# Minibinder mutants against nitroreductase

Target, nitroreductase from Staphylococcus rostri: MTMSESILRQRHSVRSFLDKPIDNETIQSIIADAHLAPSWCNTQPWKVYIATGNLAKKLCKTHYDNTLHTQSWCEIPPPQDNDWNTTTAVNRQGWFHTIASLDNKNKTALFDMNSNNFNAPVIIYITAPAKATAYSYYDIGAFGYGITLSAYEHNIGSIPAYEFIRYPHEIRAVFDIPEDEKILLGIGLGYPDDHPINSIHRTTGRVPIESMMTIKEN

Starting binder: SELLDKQYRLQRQVVVAKKEYGDDEEIYQKLIEKNPDMPEEARAFIENNQDYIAYFLFKYGSF

Backbone model:
């Protein structure tokens, strides 16, 4: 990594964190940065509910217990295997090969971290309006990516994951989330540790840009 | 849906069992027997998976 390299090139998913709190002013600054994301007619269709400190620790422990005992209830269903077109299905297989190439110790660690909400010191839950279109979800995606970029500027790792929201009842028991909002995604934040699962991005690639881009002048 | 959740839970139980006990065929048969209403995809996962942790994370893991 060079000093001239863009944060767009440097930012990556972090899945294991130091047991070190993030102060509330830093969290607020990250959200304020992300809140500047553009949206259709400036509708700003995102809201966040943020667990820190002892609550975040409790949610990580409760998540593990839920993986053992509790039926999950998707508010927004995850994609199924047949929902992918040819291109995205092929790209998705690349992710399988990345995970399968990890040694068993690191695969087990990754599985355990998913089960424990990555032991994230801060968990951000993002909701969408229950009455939303594809463009509202596009807008919320920009907001969520903004969180990950702003976190990186503060030397804070992030992990967006469906796993955080697999048991929405535990989230709604903690936060007064209105009926007209659906829990869409979670993002864990924390200072990165040195665990090898934080380096999976070094083998995760992208298709060549010429296969996904067409430029025409005439 | 309730069907998708049951599939996830059973496949997770297989991963946990394989982590703790290895590829013990008797454990797989007990899981099948205890879940007679098992969704077809969950049964296929139990019967055919060679790299159960990687496949589980591929199917259900983070972004």
């Amino acid at each position: 990594m060079t000093m001239s390299e863009s944060i767009l090139r440097q930012r990556h998913s972090v899945r294991s964190f130091l047991d070190k709190p993030i102060d509330n002013e830093t969290i607020q600054s990250i959200i304020a940065d992300a809140h500047l994301a553009p949206s259709w007619c400036n509708t700003q269709p995102w809201k966040v509910y943020i667990a820190t400190g002892n609550l975040a620790k409790k949610l990580c422990k409760t998540h593990y217990d839920n993986t053992l005992h509790t039926q999950s209830w998707c508010e927004i269903p995850p994609p199924q295997d047949n929902d992918w077109n040819t291109t995205t299905a092929v790209n998705r297989q690349g992710w399988f090969h990345t995970i399968a190439s990890l040694d068993n110790k690191n695969k087990t660690a990754l599985f355990d971290m998913n089960s424990n909400n990555f032991n994230a010191p801060v968990i951000i839950y993002i909701t969408a309006p229950a009455k939303a279109t594809a463009y509202s979800y596009y807008d919320i995606g920009a907001f969520g990516y903004g969180i990950t970029l702003s976190a990186y500027e503060h030397n804070i790792g992030s992990i967006p994951a469906y796993e955080f929201i697999r048991y929405p009842h535990e989230i709604r028991a903690v936060f007064d989330i209105p009926e007209d909002e659906k829990i869409l995604l979670g993002i864990g934040l924390g200072y990165p540790d040195d665990h090898p699962i934080n380096s999976i991005h070094r083998t995760t690639g992208r298709v060549p840009i010429e296969s996904m881009m067409t430029i025409k002048e005439n | 849906s309730e069907l998708l959740d049951k599939q996830y839970r059973l496949q997770r139980q297989v991963v946990v069992a394989k982590k703790e006990y290895g590829d013990d065929e008797e454990i797989y048969q007990k899981l099948i027997e205890k879940n007679p209403d098992m969704p077809e995809e969950a049964r296929a996962f139990i019967e055919n998976n060679q790299d159960y942790i990687a496949y589980f994370l591929f199917k259900y893991g983070s972004f």

All structures and binding outcomes here are computed predictions, not measurements.

## Along binder helices 1 and 4

V15L weakens predicted binding relative to the starting design, which stays the baseline. Leucine adds a little hydrophobic bulk to helix 1, but neither version is placed reliably on the target, so contacts cannot explain the drop.

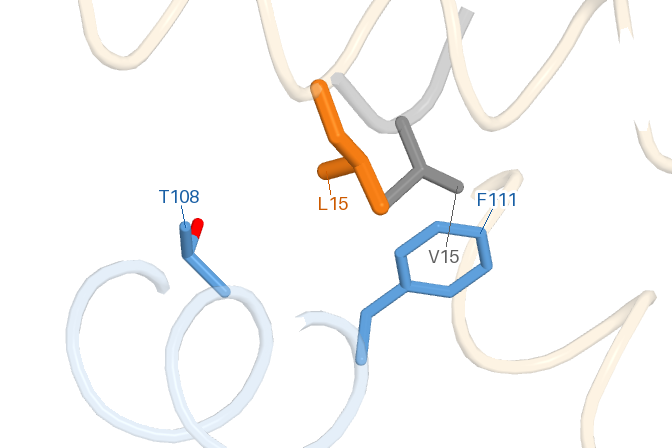
V15L near target Thr108 and Phe111, with the old binder overlaid on the new pose (old side chain gray, new one orange, target residues blue). Dashes in these pictures mark polar contacts in a single prediction; a bond that most other predictions lack is treated as absent in the text.

A54K is inferior to the baseline by the score. A long, positive side chain replaces a methyl group on helix 4, and the binder's position remains uncertain.

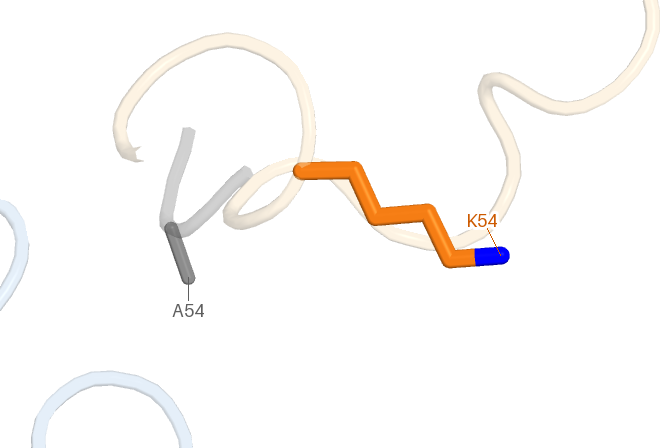
A54K, with the old binder overlaid on the new pose and no target residue near enough to draw.

With R12S, predicted binding is again weaker. Helix 1 gives up a positive charge for a short hydroxyl side chain, with no dependable complex to interpret before or after.

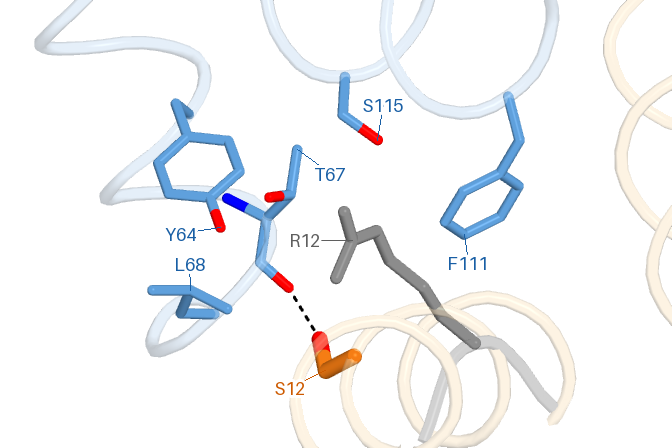
R12S beside target Tyr64, Thr67, Leu68, Phe111 and Ser115.

F58D also comes out inferior by the score. Trading an aromatic ring on helix 4 for a carboxylate leaves the binding mode unresolved, and the starting design is kept.

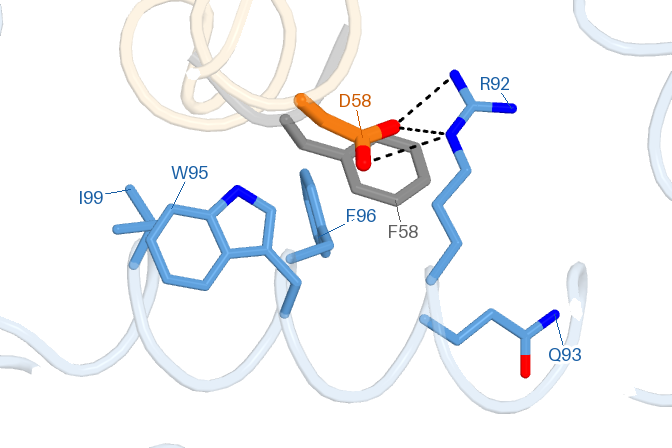
F58D among target Arg92, Gln93, Trp95, Phe96 and Ile99.

## Target Phe111 and Arg166

Q11L makes predicted binding far stronger and becomes the baseline. The binder now takes a defined position, with its new Leu11 on helix 1 resting against target Phe111. Leucine probably suits that aromatic surface better than glutamine because it can be buried without stranding a polar amide.

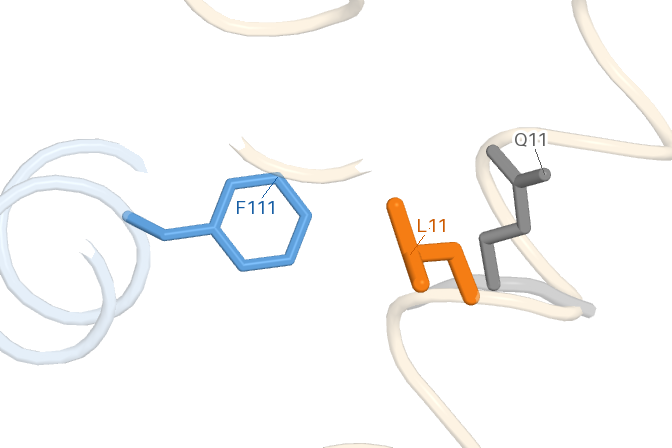
Q11L and target Phe111, with the old binder overlaid on the new pose.

D5Y, added to the Q11L baseline, is far inferior by the score. Binder Asp5 on helix 1 lies against target Gln71 and Ser72, hydrogen bonds to the serine's side chain and backbone, and forms a salt bridge with target Arg166. The mutant cannot be placed reliably, plausibly because tyrosine is uncharged and too large for this polar site.

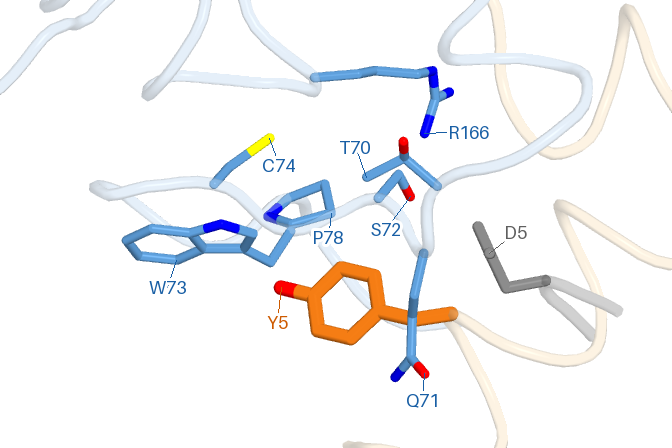
D5Y with nearby target residues, including Gln71, Ser72 and Arg166.

Predicted binding is much weaker for Y8W+K59E+S62A, which loses the defined pose. In the baseline, binder Tyr8 touches target Thr67, Phe111 and Arg166. Binder Lys59 on helix 4 pairs with target Asp81 but sits near the like charge of target Arg92. In the closing loop, binder Ser62 hydrogen bonds to target Arg15 and touches Ala161. The bigger ring, the reversed charge or the missing hydroxyl could each be responsible.

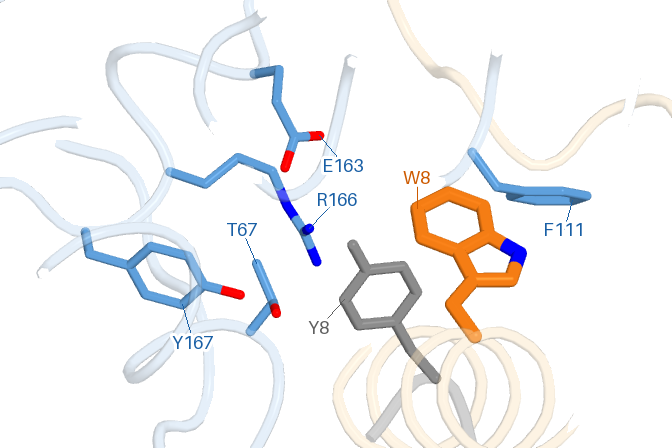
Y8W amid target Thr67, Phe111, Glu163, Arg166 and Tyr167.

## Binder helix 4 and the surface around target Asn104

Q50F leaves predicted binding about the same and is not adopted. Binder Gln50 contacts target Asn104 and hydrogen bonds to target Thr108, whereas phenylalanine keeps only the Asn104 contact. The hydrogen bond may be worth little, or the ring's packing may offset its loss.

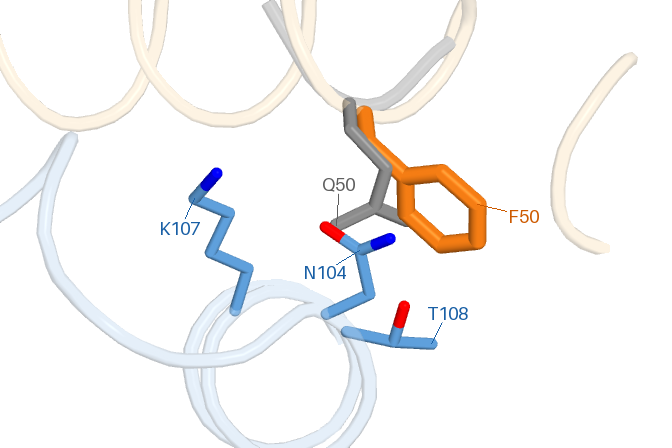
Q50F next to target Asn104, Lys107 and Thr108.

Q50E+Y60F+F63I is inferior to the baseline by the score. Binder Glu50 keeps target Asn104 but lacks the Thr108 bond. Without its hydroxyl, binder residue 60 still meets target Arg166 but no longer Tyr162. At the binder's C-terminus, Ile63 retains the backbone hydrogen bond with target Pro160, while losing phenylalanine's packing against target Pro160 and Leu185 and the bond from its own backbone to target Ser13.

Elsewhere, binder Ala54 gains contact with target Ile99, but binder Asp5 loses its salt bridge to target Arg166, and binder Ser62 its bond to target Arg15. A loosened C-terminal end is a reasonable explanation, although no one mutation can be blamed.

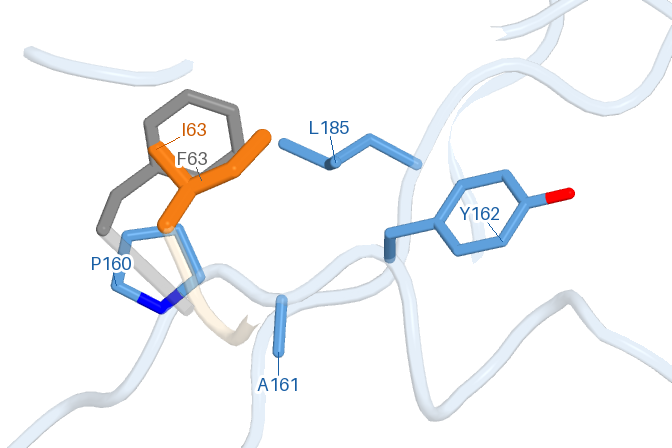
F63I by target Pro160, Ala161, Tyr162 and Leu185.

I53L+A54V+L57Y greatly weakens predicted binding. These helix 4 positions form a nonpolar face in the baseline: Ile53 meets target Lys107 and Phe111, Ala54 meets target Ala100, and Leu57 nestles among target Ile99, Leu110 and Phe111. The mutant has no trustworthy placement. Altered branching, extra volume or a buried hydroxyl may spoil a close fit, but their effects cannot be separated.

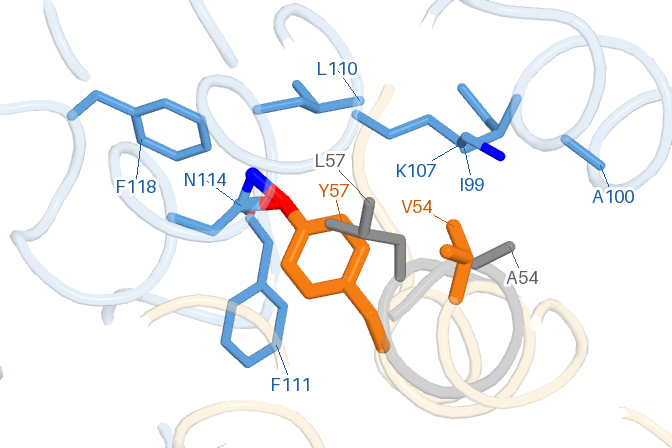
L57Y and A54V with target residues including Ile99, Ala100, Leu110 and Phe111.

## Binder helix 1 and the C-terminal loop

By the score, Y8K is far inferior. The ring of binder Tyr8 lies against target Thr67, Phe111 and Arg166, and with lysine the pose becomes uncertain. Lysine offers no flat surface and would bring a positive charge toward the arginine. The earlier mutant with tryptophan here also fares badly, so aromatic character may not suffice, though that mutant carries other mutations.

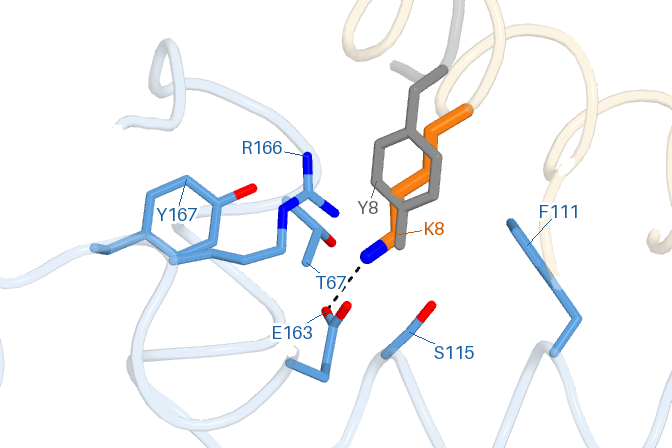
Y8K with target residues including Thr67, Phe111, Glu163 and Arg166.

S62W gives much weaker predicted binding. The binder's small serine hydrogen bonds to target Arg15 while fitting against Ala161, and no convincing complex emerges with tryptophan. The indole probably crowds this spot, and like the earlier alanine it lacks the hydroxyl.

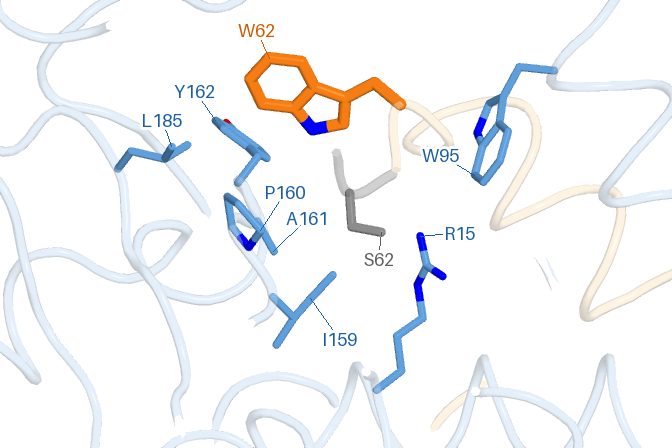
S62W overlaid on the baseline pose, near target residues including Arg15, Trp95 and Ala161.

For D5T+Q50H+F58D, predicted binding is far weaker and the binder's position is again unclear. Threonine cannot reproduce the salt bridge from binder Asp5 to target Arg166. Aspartate removes the ring that binder Phe58 lays against target Arg92 and Phe96. Histidine replaces binder Gln50 beside target Asn104 and Thr108. Single mutations at positions 5 and 58 have already done poorly, making those the likelier causes, though F58D alone was tested on the starting design.

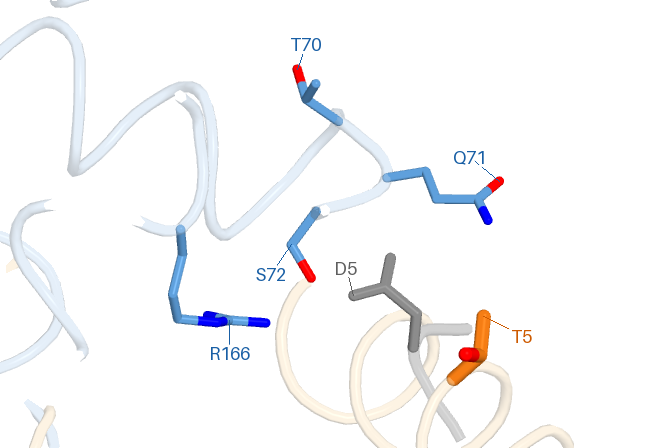
D5T overlaid on the baseline pose, with target Thr70, Gln71, Ser72 and Arg166.

D5R+R12Y+F63R is also far inferior by the score, and yields no reliable arrangement. Arginine at binder position 5 would face target Arg166, turning attraction into repulsion. Binder Arg12 hydrogen bonds to target Thr67 and Ser115, lies along Leu68 and Phe111, and forms a salt bridge with Asp112, a combination tyrosine is unlikely to match. Replacing binder Phe63 would put a charge against nonpolar target Pro160 and Leu185. Any of these could contribute.

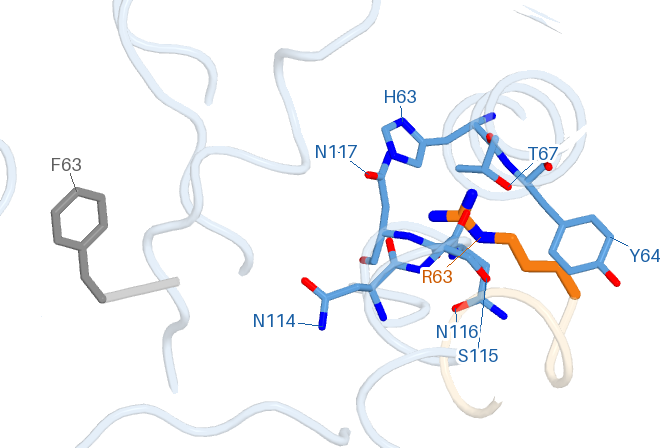
F63R overlaid on the baseline pose, with target residues including Tyr64, Thr67, Asn114 and Ser115.

## Around target Asp81, Arg92 and Trp95

Q50E+F58M+K59Q strengthens predicted binding and becomes the baseline. Binder Glu50 stays against target Asn104 without the Thr108 bond. Binder Met58 preserves the contacts with target Arg92 and Phe96 and also reaches Trp95. Binder Gln59 exchanges lysine's salt bridge for hydrogen bonds to both target Asp81 and Arg92. Meanwhile, binder Val16 gains target Leu68 and binder Ala54 gains target Phe96 and Ile99, while binder Leu57 loses Ile99.

Flexible methionine may fit between the aromatic rings more easily, and neutral glutamine can bridge opposite charges without repelling either. Because the mutations arrive together, the gain belongs to the set.

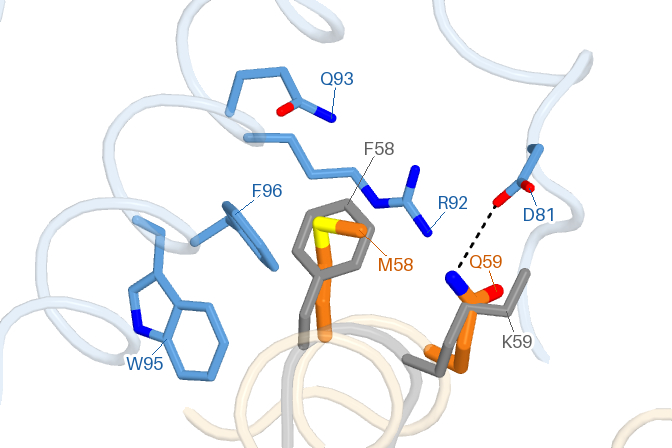
F58M and K59Q facing target Asp81, Arg92, Gln93, Trp95 and Phe96.

## The whole interface

The best design is Q11L+Q50E+F58M+K59Q, with a confidently modelled interface and far stronger predicted binding than the start.

Final binder: SELLDKQYRLLRQVVVAKKEYGDDEEIYQKLIEKNPDMPEEARAFIENNEDYIAYFLMQYGSF

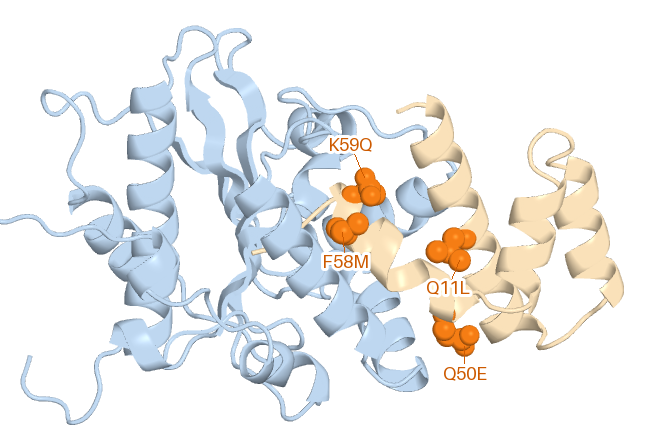
The final complex, with the target pale blue, the binder pale orange and side chains that differ from the start as orange spheres.

The predictions favor hydrophobic cover for target Phe111. Binder Leu11 is the one mutation shown to help on its own, and binder Tyr8, Val15, Ile53 and Leu57 surround the same ring. On helix 4, a small Ala54 and a flexible, nonpolar Met58 extend the packing toward target Trp95, Phe96 and Ile99.

Around this patch, the predictions favor matched polar partners: binder Asp5 for target Ser72 and Arg166, binder Arg12 for target Asp112, and a small Ser62 for target Arg15. A neutral amide at binder position 59 and the aromatic Tyr60 and Phe63 also appear suitable, though that evidence comes only from combined mutations. Position 50 seems permissive.

Changes to avoid, on these predictions, are removing the acid at binder position 5, placing positive charge near target Arg166, putting aspartate at position 58, and adding bulk at position 62 or across the helix 4 face at 54 and 57.